Side-chain substitutions in a nanobody against a glutamine amidotransferase domain protein

The starting design was a 120-residue nanobody (VHH) with no well-defined position on its target, a glutamine amidotransferase domain-containing protein from Clostridiaceae. All structures and binding outcomes here were predicted by computation, and none was measured in an assay.

Target sequence: MTYMLSPKALHTMDMEEVCSSCKGGYFHIAPKITKIAVINLGMQKESFMDMVNMKCSLNVFDEDFSINQLNMVPHDVVMVSNGKVDAEKMPMLVDKIKTLIGKKKIFGIGLGQQLVKEAAAQAGAKAWKQEGTIMISEDHKLYCCDMSQQNQLEEIMKYA

Starting nanobody: EVQLVESGGGLVQAGGSLRLSCAASGFTFSSAYLYWYRQAPGKEREWVAAIADNGETAYADSVKGRFTISRDNSKNTVYLQMNSLKPEDTAVYYCNVKIDTSRGDEDEYWGQGTQVTVSS

The predicted pose of the binder on its target:
Amino acid sequence: MTYMLSPKALHTMDMEEVCSSCKGGYFHIAPKITKIAVINLGMQKESFMDMVNMKCSLNVFDEDFSINQLNMVPHDVVMVSNGKVDAEKMPMLVDKIKTLIGKKKIFGIGLGQQLVKEAAAQAGAKAWKQEGTIMISEDHKLYCCDMSQQNQLEEIMKYA
Amino acid sequence: EVQLVESGGGLVQAGGSLRLSCAASGFTFSSAYLYWYRQAPGKEREWVAAIADNGETAYADSVKGRFTISRDNSKNTVYLQMNSLKPEDTAVYYCNVKIDTSRGDEDEYWGQGTQVTVSS
């Protein structure tokens, strides 16, 4: 049987641990595939293709998503995508996102950034910092960008 | 205090069936989401199936149409009916629950697992 180690786990191992893992054969080092639950508000096809090319596994939901279904499928990150929704749906989306804050790592993209920031404010998250083009609330595991620049999707995925 | 005890594993020929049970205690079962995971030797633990408090179900693609998760709230028990078993289903199967804390995050609990071995 081959052993699987993440690149992050390998980074923290010393050389003696790596050598011990080779006894009796070899072991395999492979990048972890990032699992994303996408709340799709109207993201462009190119953005989906970019995430698949970055080795992401996607479970895609629409704006009427079920919290139950979201909680039942595997994900490392919940992404609230860019797009457009009717104004009357915004409070319901904010309320749903609010229930995920503190439990999930959340990415907010464009319109998704607006929704995540509003939900965070209602949940009492007040401090945001900017690192490059990404707005961050580390205490609540929230990461946002406005999609105004190329490569922001690549940049935000570094926080996955 | 929270306990999850799996049972029903064993050795079965390919194409056969098994029914796993997970007896739960120490939490409000009827309001919880219940999960089955499995782990083959040398692999990461992988999700198999889930059932919500309202009875909604979800399955990994590899088991859809062959496995059925169900729950009996009167017995605090979740089940996994496994049909058309394949050698690649060989693994330790784990029952899992995630329980909300007063802090707004979740505690996760695991059973000790039950071995399923499917011979070719």

Residues are numbered sequentially along each chain, without an antibody numbering scheme. Every substitution was made in the nanobody, and each variant was compared with the baseline, the best design up to that point.

The first variant changed Tyr35 to Glu in CDR1, where the tyrosine had no contacts that could be assigned. It was expected to be a weaker binder than the start. Its placement remained uncertain, so contacts could not explain the difference.

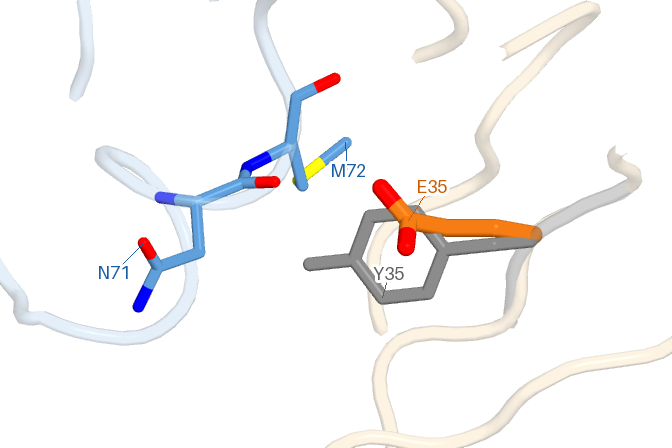
Tyr35 to Glu near target Asn71 and Met72, with the old binder laid onto the new pose, the old side chain gray, the new one orange and target residues blue. Here and below, any dashes link polar atoms that lie close in one sampled model; the description keeps to bonds found in a majority of the models.

Next, Asn54 to Asp in CDR2 was combined with Asp105 to Gly and Glu106 to Gln in CDR3, again at positions without defined contacts. This variant was expected to be a stronger binder and became the baseline. It settled against the target, with Asp54 hydrogen bonding to Asn68 in a target helix. In a target loop, Lys103 lay against the binder's Gln106, while Gly102 and Lys103 were grazed by Gly105. Aspartate is a good partner for an asparagine amide, but no substitution could be credited individually.

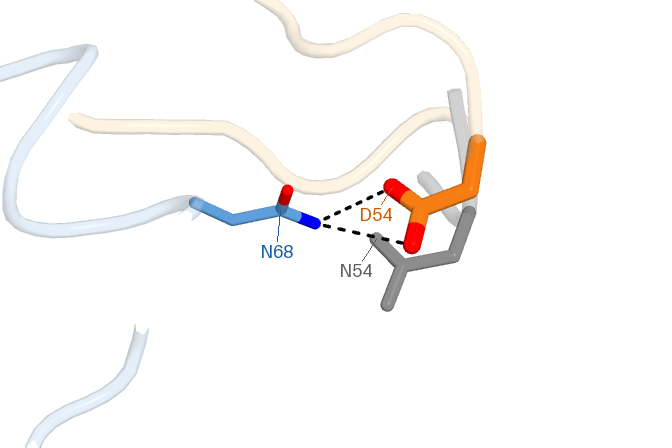
Asn54 to Asp, with target Asn68.

Tyr33 to Asn, Tyr35 to Phe and Glu56 to Phe then altered CDR1 and CDR2 together. Tyr33 had hydrogen bonded to target Asn68 and rested against Asn68, Asn71 and Met72. Tyr35 had bonded to the target backbone at Asn71, Glu56 had bonded to Asn68 and Gln69, and both had lain against Met72. A much weaker binder was expected, and no reliable pose remained. Losing several polar contacts at once was a plausible cause.

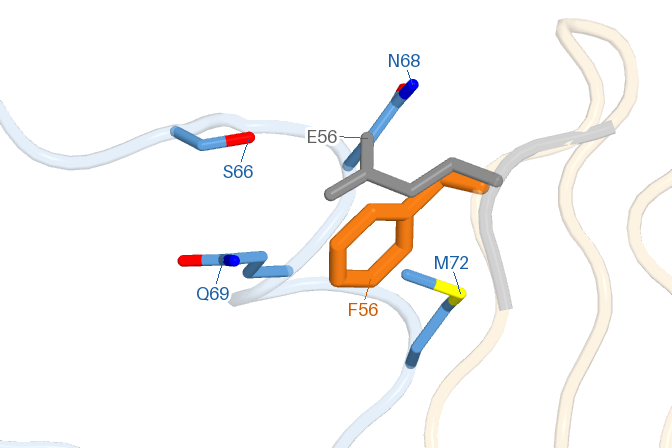
Glu56 to Phe, laid onto the earlier pose, with target Ser66, Asn68, Gln69 and Met72.

Glu56 to Tyr, made alone, replaced the carboxylate that had engaged the target's Asn68 and Gln69. The variant was expected to bind far more weakly and could not be placed with confidence. A hydroxyl on a rigid ring probably could not reproduce the glutamate's hydrogen bonds.

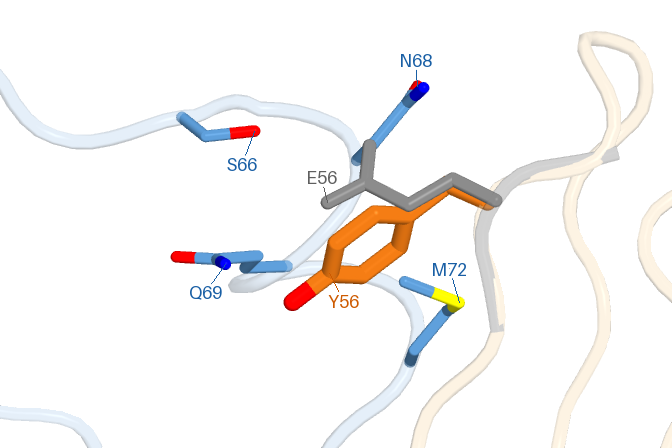
Glu56 to Tyr, laid onto the earlier pose, with target Ser66, Asn68, Gln69 and Met72.

Another variant combined Tyr33 to Phe, Thr57 to Leu and Gly105 to Lys. Tyr33 had bonded to target Asn68, whereas Thr57 had only brushed Met72, and Gly105 the loop at Gly102 and Lys103. Expected binding was much weaker, with no settled pose. The missing hydroxyl or the new positive charge near target Lys103 could have contributed.

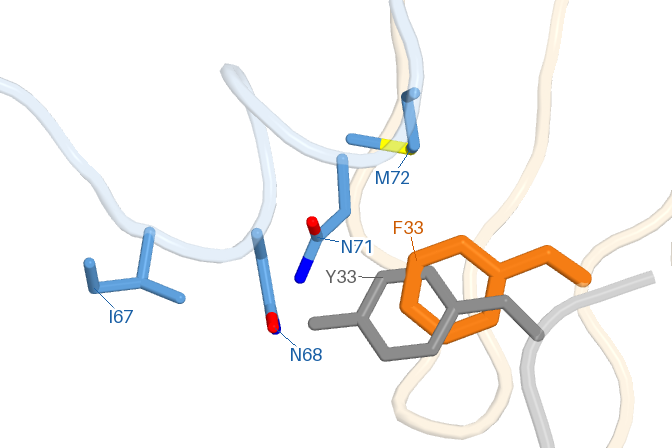
Tyr33 to Phe, with target Ile67, Asn68, Asn71 and Met72.

Tyr35 to Arg exchanged the side chain that had bonded to the target's Asn71 backbone and leaned on Met72. The result was expected to be a weaker binder, and its position was uncertain. Arginine can donate hydrogen bonds, but its charge may have been poorly suited to a site beside a nonpolar methionine.

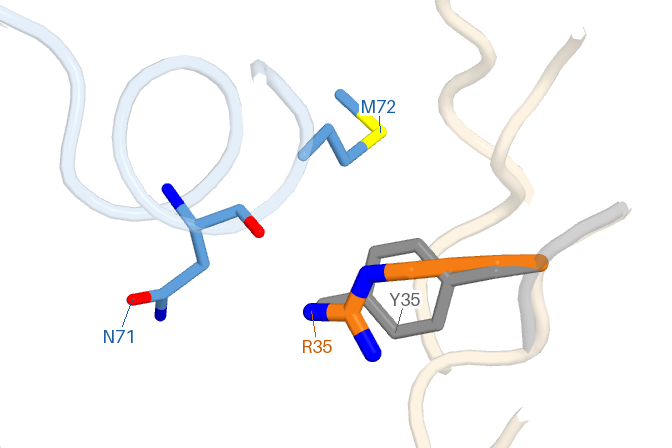
Tyr35 to Arg, laid onto the earlier pose, with target Asn71 and Met72.

Glu56 to Gly removed the side chain that had reached target Asn68, Gln69 and Met72. This too was expected to be a far weaker binder, without a defined pose. Because glycine adds no bulk, crowding could not be the whole explanation at this position, and the glutamate's own contacts seemed to matter.

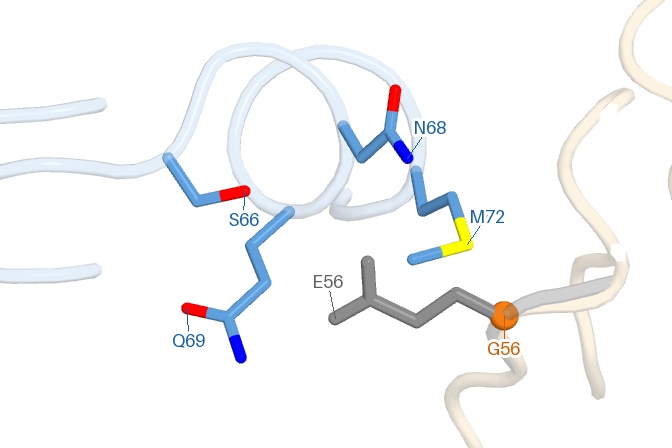
Glu56 to Gly, laid onto the earlier pose, with target Ser66, Asn68, Gln69 and Met72.

Asp54 to Asn, a reversion, was joined by Asp100 to Lys and Gln106 to Ser. Asp54 had bonded to target Asn68, while in CDR3 Asp100 had formed a salt bridge with target Lys103 and Gln106 had packed against that lysine. Binding was expected to be much weaker, and the pose became unclear. Replacing the salt bridge with like charges was a likely cause, though it was not tested separately.

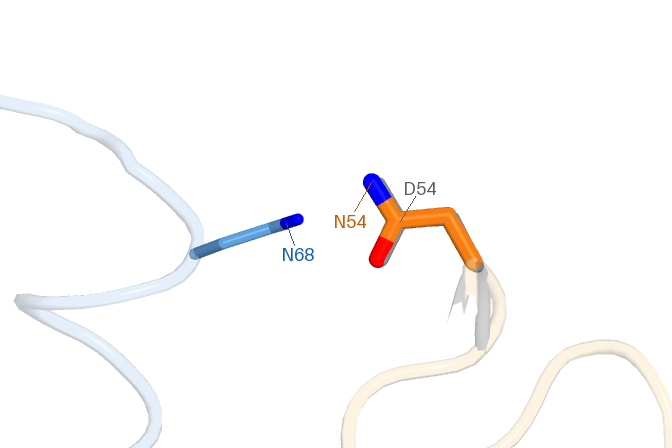
Asp54 to Asn, laid onto the earlier pose, with target Asn68.

Ala50 to Ser and Ala58 to Met in CDR2 came with Ile99 to Val in CDR3. Both alanines had touched target Met72, and Ile99 had made no consistent contact. The combination was expected to be a stronger binder and was carried forward as the baseline. Ser50 kept its packing on Met72 and added a hydrogen bond to that residue's backbone. Met58 extended across target Gln69, Met72 and Val73, and the unchanged Ala52 now met Met72 as well. Val99 still had no steady partner. Fuller enclosure of the target methionine probably helped, although the individual contributions were unresolved.

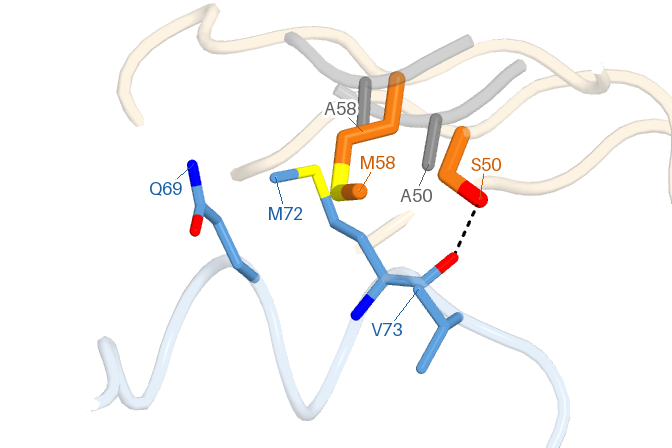
Ala58 to Met and Ala50 to Ser, with target Gln69, Met72 and Val73.

The next variant carried Tyr35 to Pro, Ser50 to Thr and Gly105 to Tyr. Tyr35 and Ser50 had both bonded to the target backbone and flanked Met72, while Gly105 had skirted Gly102 and Lys103. It was expected to be a far weaker binder and lacked a clear pose. Proline may have distorted the nanobody's strand, or either larger side chain may have crowded the interface.

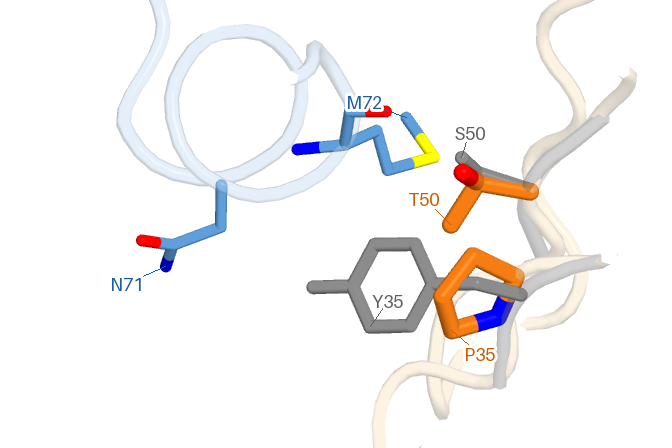
Ser50 to Thr and Tyr35 to Pro, laid onto the earlier pose, with target Asn71 and Met72.

Gln106 to Trp placed a large ring where glutamine had rested on target Lys103. A weaker binder was expected. The tryptophan made only glancing contact with target Asn71, Lys103 and Lys104. Elsewhere, Asp100 lost its salt bridge to Lys103 and Glu56 its bond to Asn68, suggesting that the ring disturbed the fit without adding useful packing.

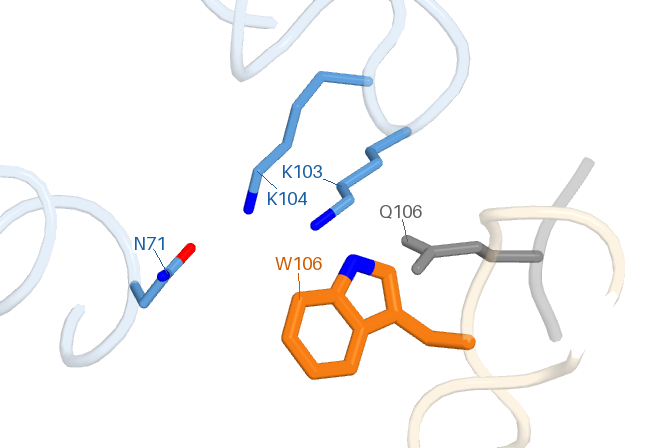
Gln106 to Trp, with target Asn71, Lys103 and Lys104.

Ala52 to Phe enlarged a CDR2 residue that had sat against target Met72. The variant was expected to bind much more weakly and had no dependable placement. A space that suited a methyl group probably could not hold a phenyl ring.

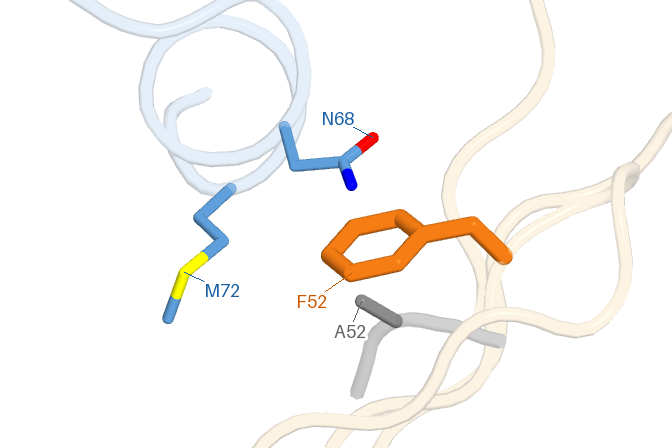
Ala52 to Phe, with target Asn68 and Met72.

Glu56 to His offered a different polar group to target Asn68 and Gln69, the glutamate's hydrogen-bond partners. Expected binding was far weaker, and the pose was lost. Together with the tyrosine and glycine variants, this suggested a need for the carboxylate's charge or geometry.

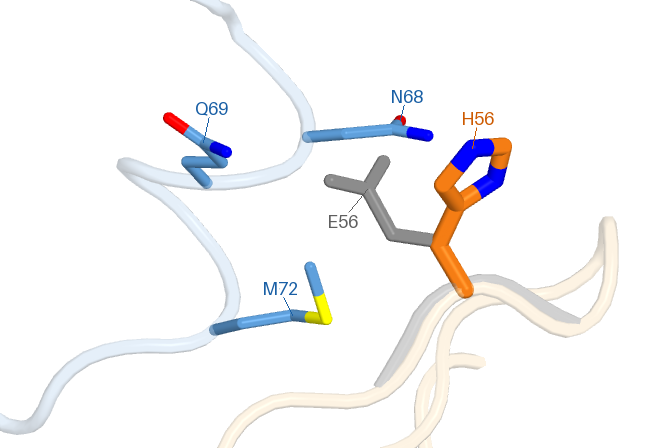
Glu56 to His, laid onto the earlier pose, with target Asn68, Gln69 and Met72.

Ser50 to Trp, Ile51 to Val and Gln106 to Ala followed. Ser50 had bonded to the backbone of target Met72, Ile51 had touched that residue lightly, and Gln106 had lain along Lys103. The design was expected to be a much weaker binder, with its position unresolved. Tryptophan in the serine's small space was one plausible cause among the three.

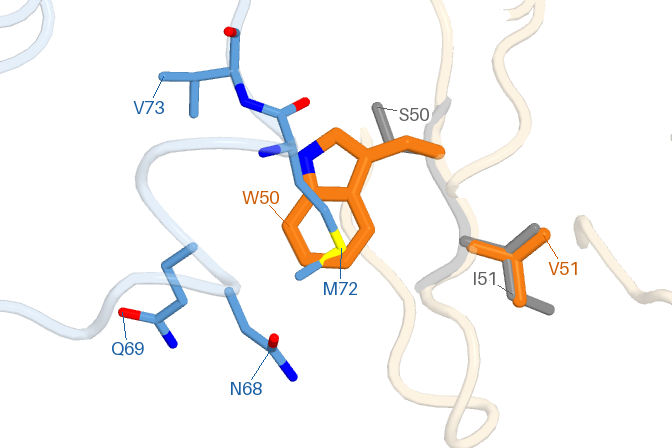
Ser50 to Trp and Ile51 to Val, laid onto the earlier pose, with target Asn68, Gln69, Met72 and Val73.

Tyr35 to Ile and Ala52 to Ile replaced neighbors of target Met72, and Gly104 to Asn changed a CDR3 residue at the edge of target Ile101, Gly102 and Lys103. Much weaker binding was expected, and no stable pose emerged. Extra bulk at position 52 would have been consistent with the phenylalanine result, but the other substitutions could also have been responsible.

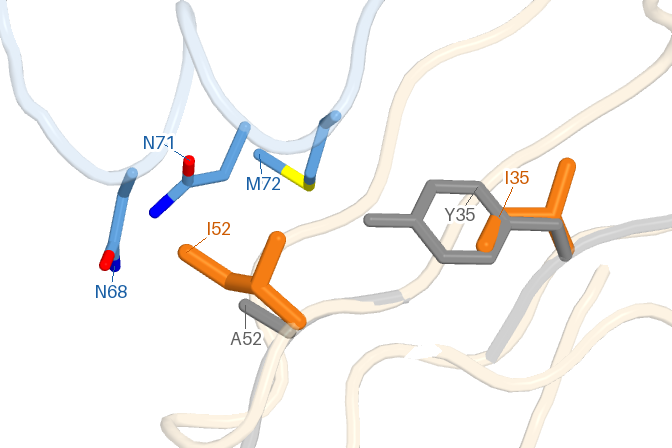
Ala52 to Ile and Tyr35 to Ile, laid onto the earlier pose, with target Asn68, Asn71 and Met72.

Tyr35 to Leu, alone, replaced the ring that had contacted target Met72 and the hydroxyl that had bonded to the Asn71 backbone. This variant was expected to be a far stronger binder and became the baseline. Leu35 packed against Met72, and the surrounding contacts shifted. The binder's Lys98 now bonded to the Asn71 backbone, Gln106 gained a bond to Asn71, and Ala52 reached Asn68. Tyr33 lost contact with Met72, and Glu56 gave up its bond to Asn68. A smaller nonpolar side chain probably let the helix seat better, with Lys98 taking over the tyrosine's polar role. This reading also fitted the poorer results with charged glutamate and arginine, while the phenylalanine, proline and isoleucine variants had all carried other changes.

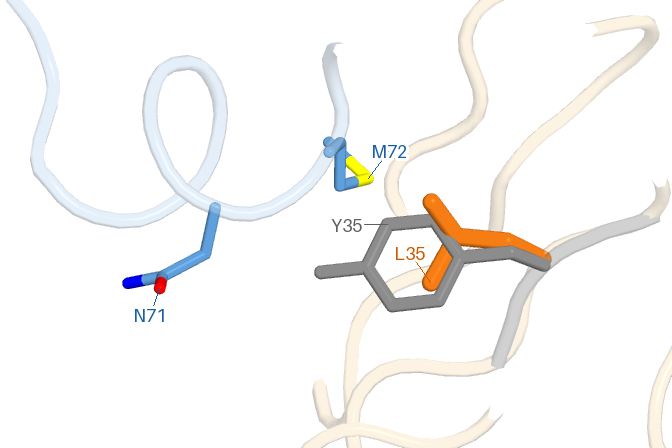
Tyr35 to Leu, with the old binder laid onto the new pose and target Asn71 and Met72.

Ser50 to Ala, Glu56 to Asp and Gln106 to Tyr were then combined. Their hydrogen-bond partners on the target had been the Met72 backbone for Ser50, Gln69 for Glu56, and Asn71 and Lys104 for Gln106. A far weaker binder was expected, with no convincing pose. Alanine had been tolerated at position 50 earlier, so the shorter reach of aspartate or the bulk of tyrosine seemed likelier causes, though neither was isolated.

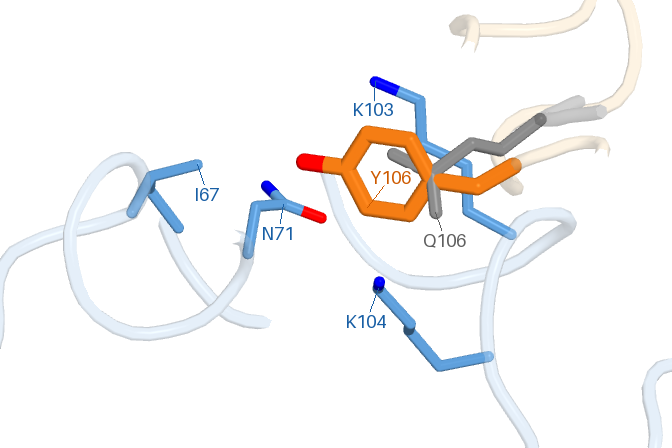
Gln106 to Tyr, laid onto the earlier pose, with target Ile67, Asn71, Lys103 and Lys104.

Asp100 to Ser removed the charge from a residue that had packed against target Lys103 and formed a salt bridge with it. The variant was expected to bind much more weakly and could no longer be placed reliably. The salt bridge probably anchored CDR3 to the target loop.

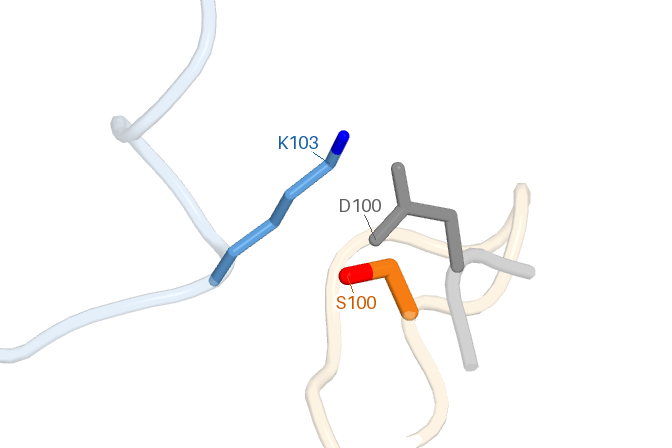
Asp100 to Ser, with target Lys103.

The best design overall was the Leu35 variant, which also retained Ser50, Asp54, Met58, Val99, Gly105 and Gln106. It had a confidently modelled interface and was expected to be a far stronger binder than the start.

Final nanobody: EVQLVESGGGLVQAGGSLRLSCAASGFTFSSAYLLWYRQAPGKEREWVASIADDGETMYADSVKGRFTISRDNSKNTVYLQMNSLKPEDTAVYYCNVKVDTSRGGQDEYWGQGTQVTVSS

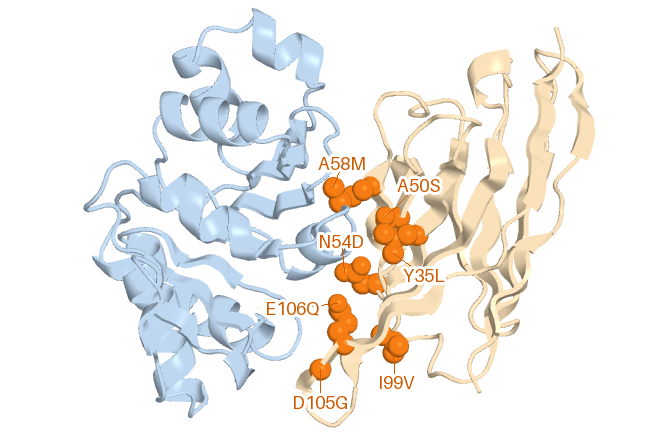
The final complex, with the target pale blue, the binder pale orange and side chains that differ from the start shown as orange spheres.

The predictions favored a binder that enclosed the target's Met72 with side chains of well-matched size: nonpolar Leu35, small Ser50 and Ala52, and flexible Met58, which also reached target Tyr26, Gln69 and Val73. Framework Tyr37 and Trp47 covered target Pro74, and Trp47 joined Ser50 in bonding to the Met72 backbone.

Around this center, the favored side chains were polar. Tyr33 and Asp54 bonded to target Asn68, Glu56 to Gln69, Lys98 to the Asn71 backbone, and Gln106 to Asn71 and Lys104, while Asp100 paired with Lys103. Single substitutions gave the firmest support to leucine at binder position 35, glutamate at 56 and aspartate at 100. The predictions argued against a charge at 35, a large ring at 52 or 106, and the loss of either acid at 56 or 100.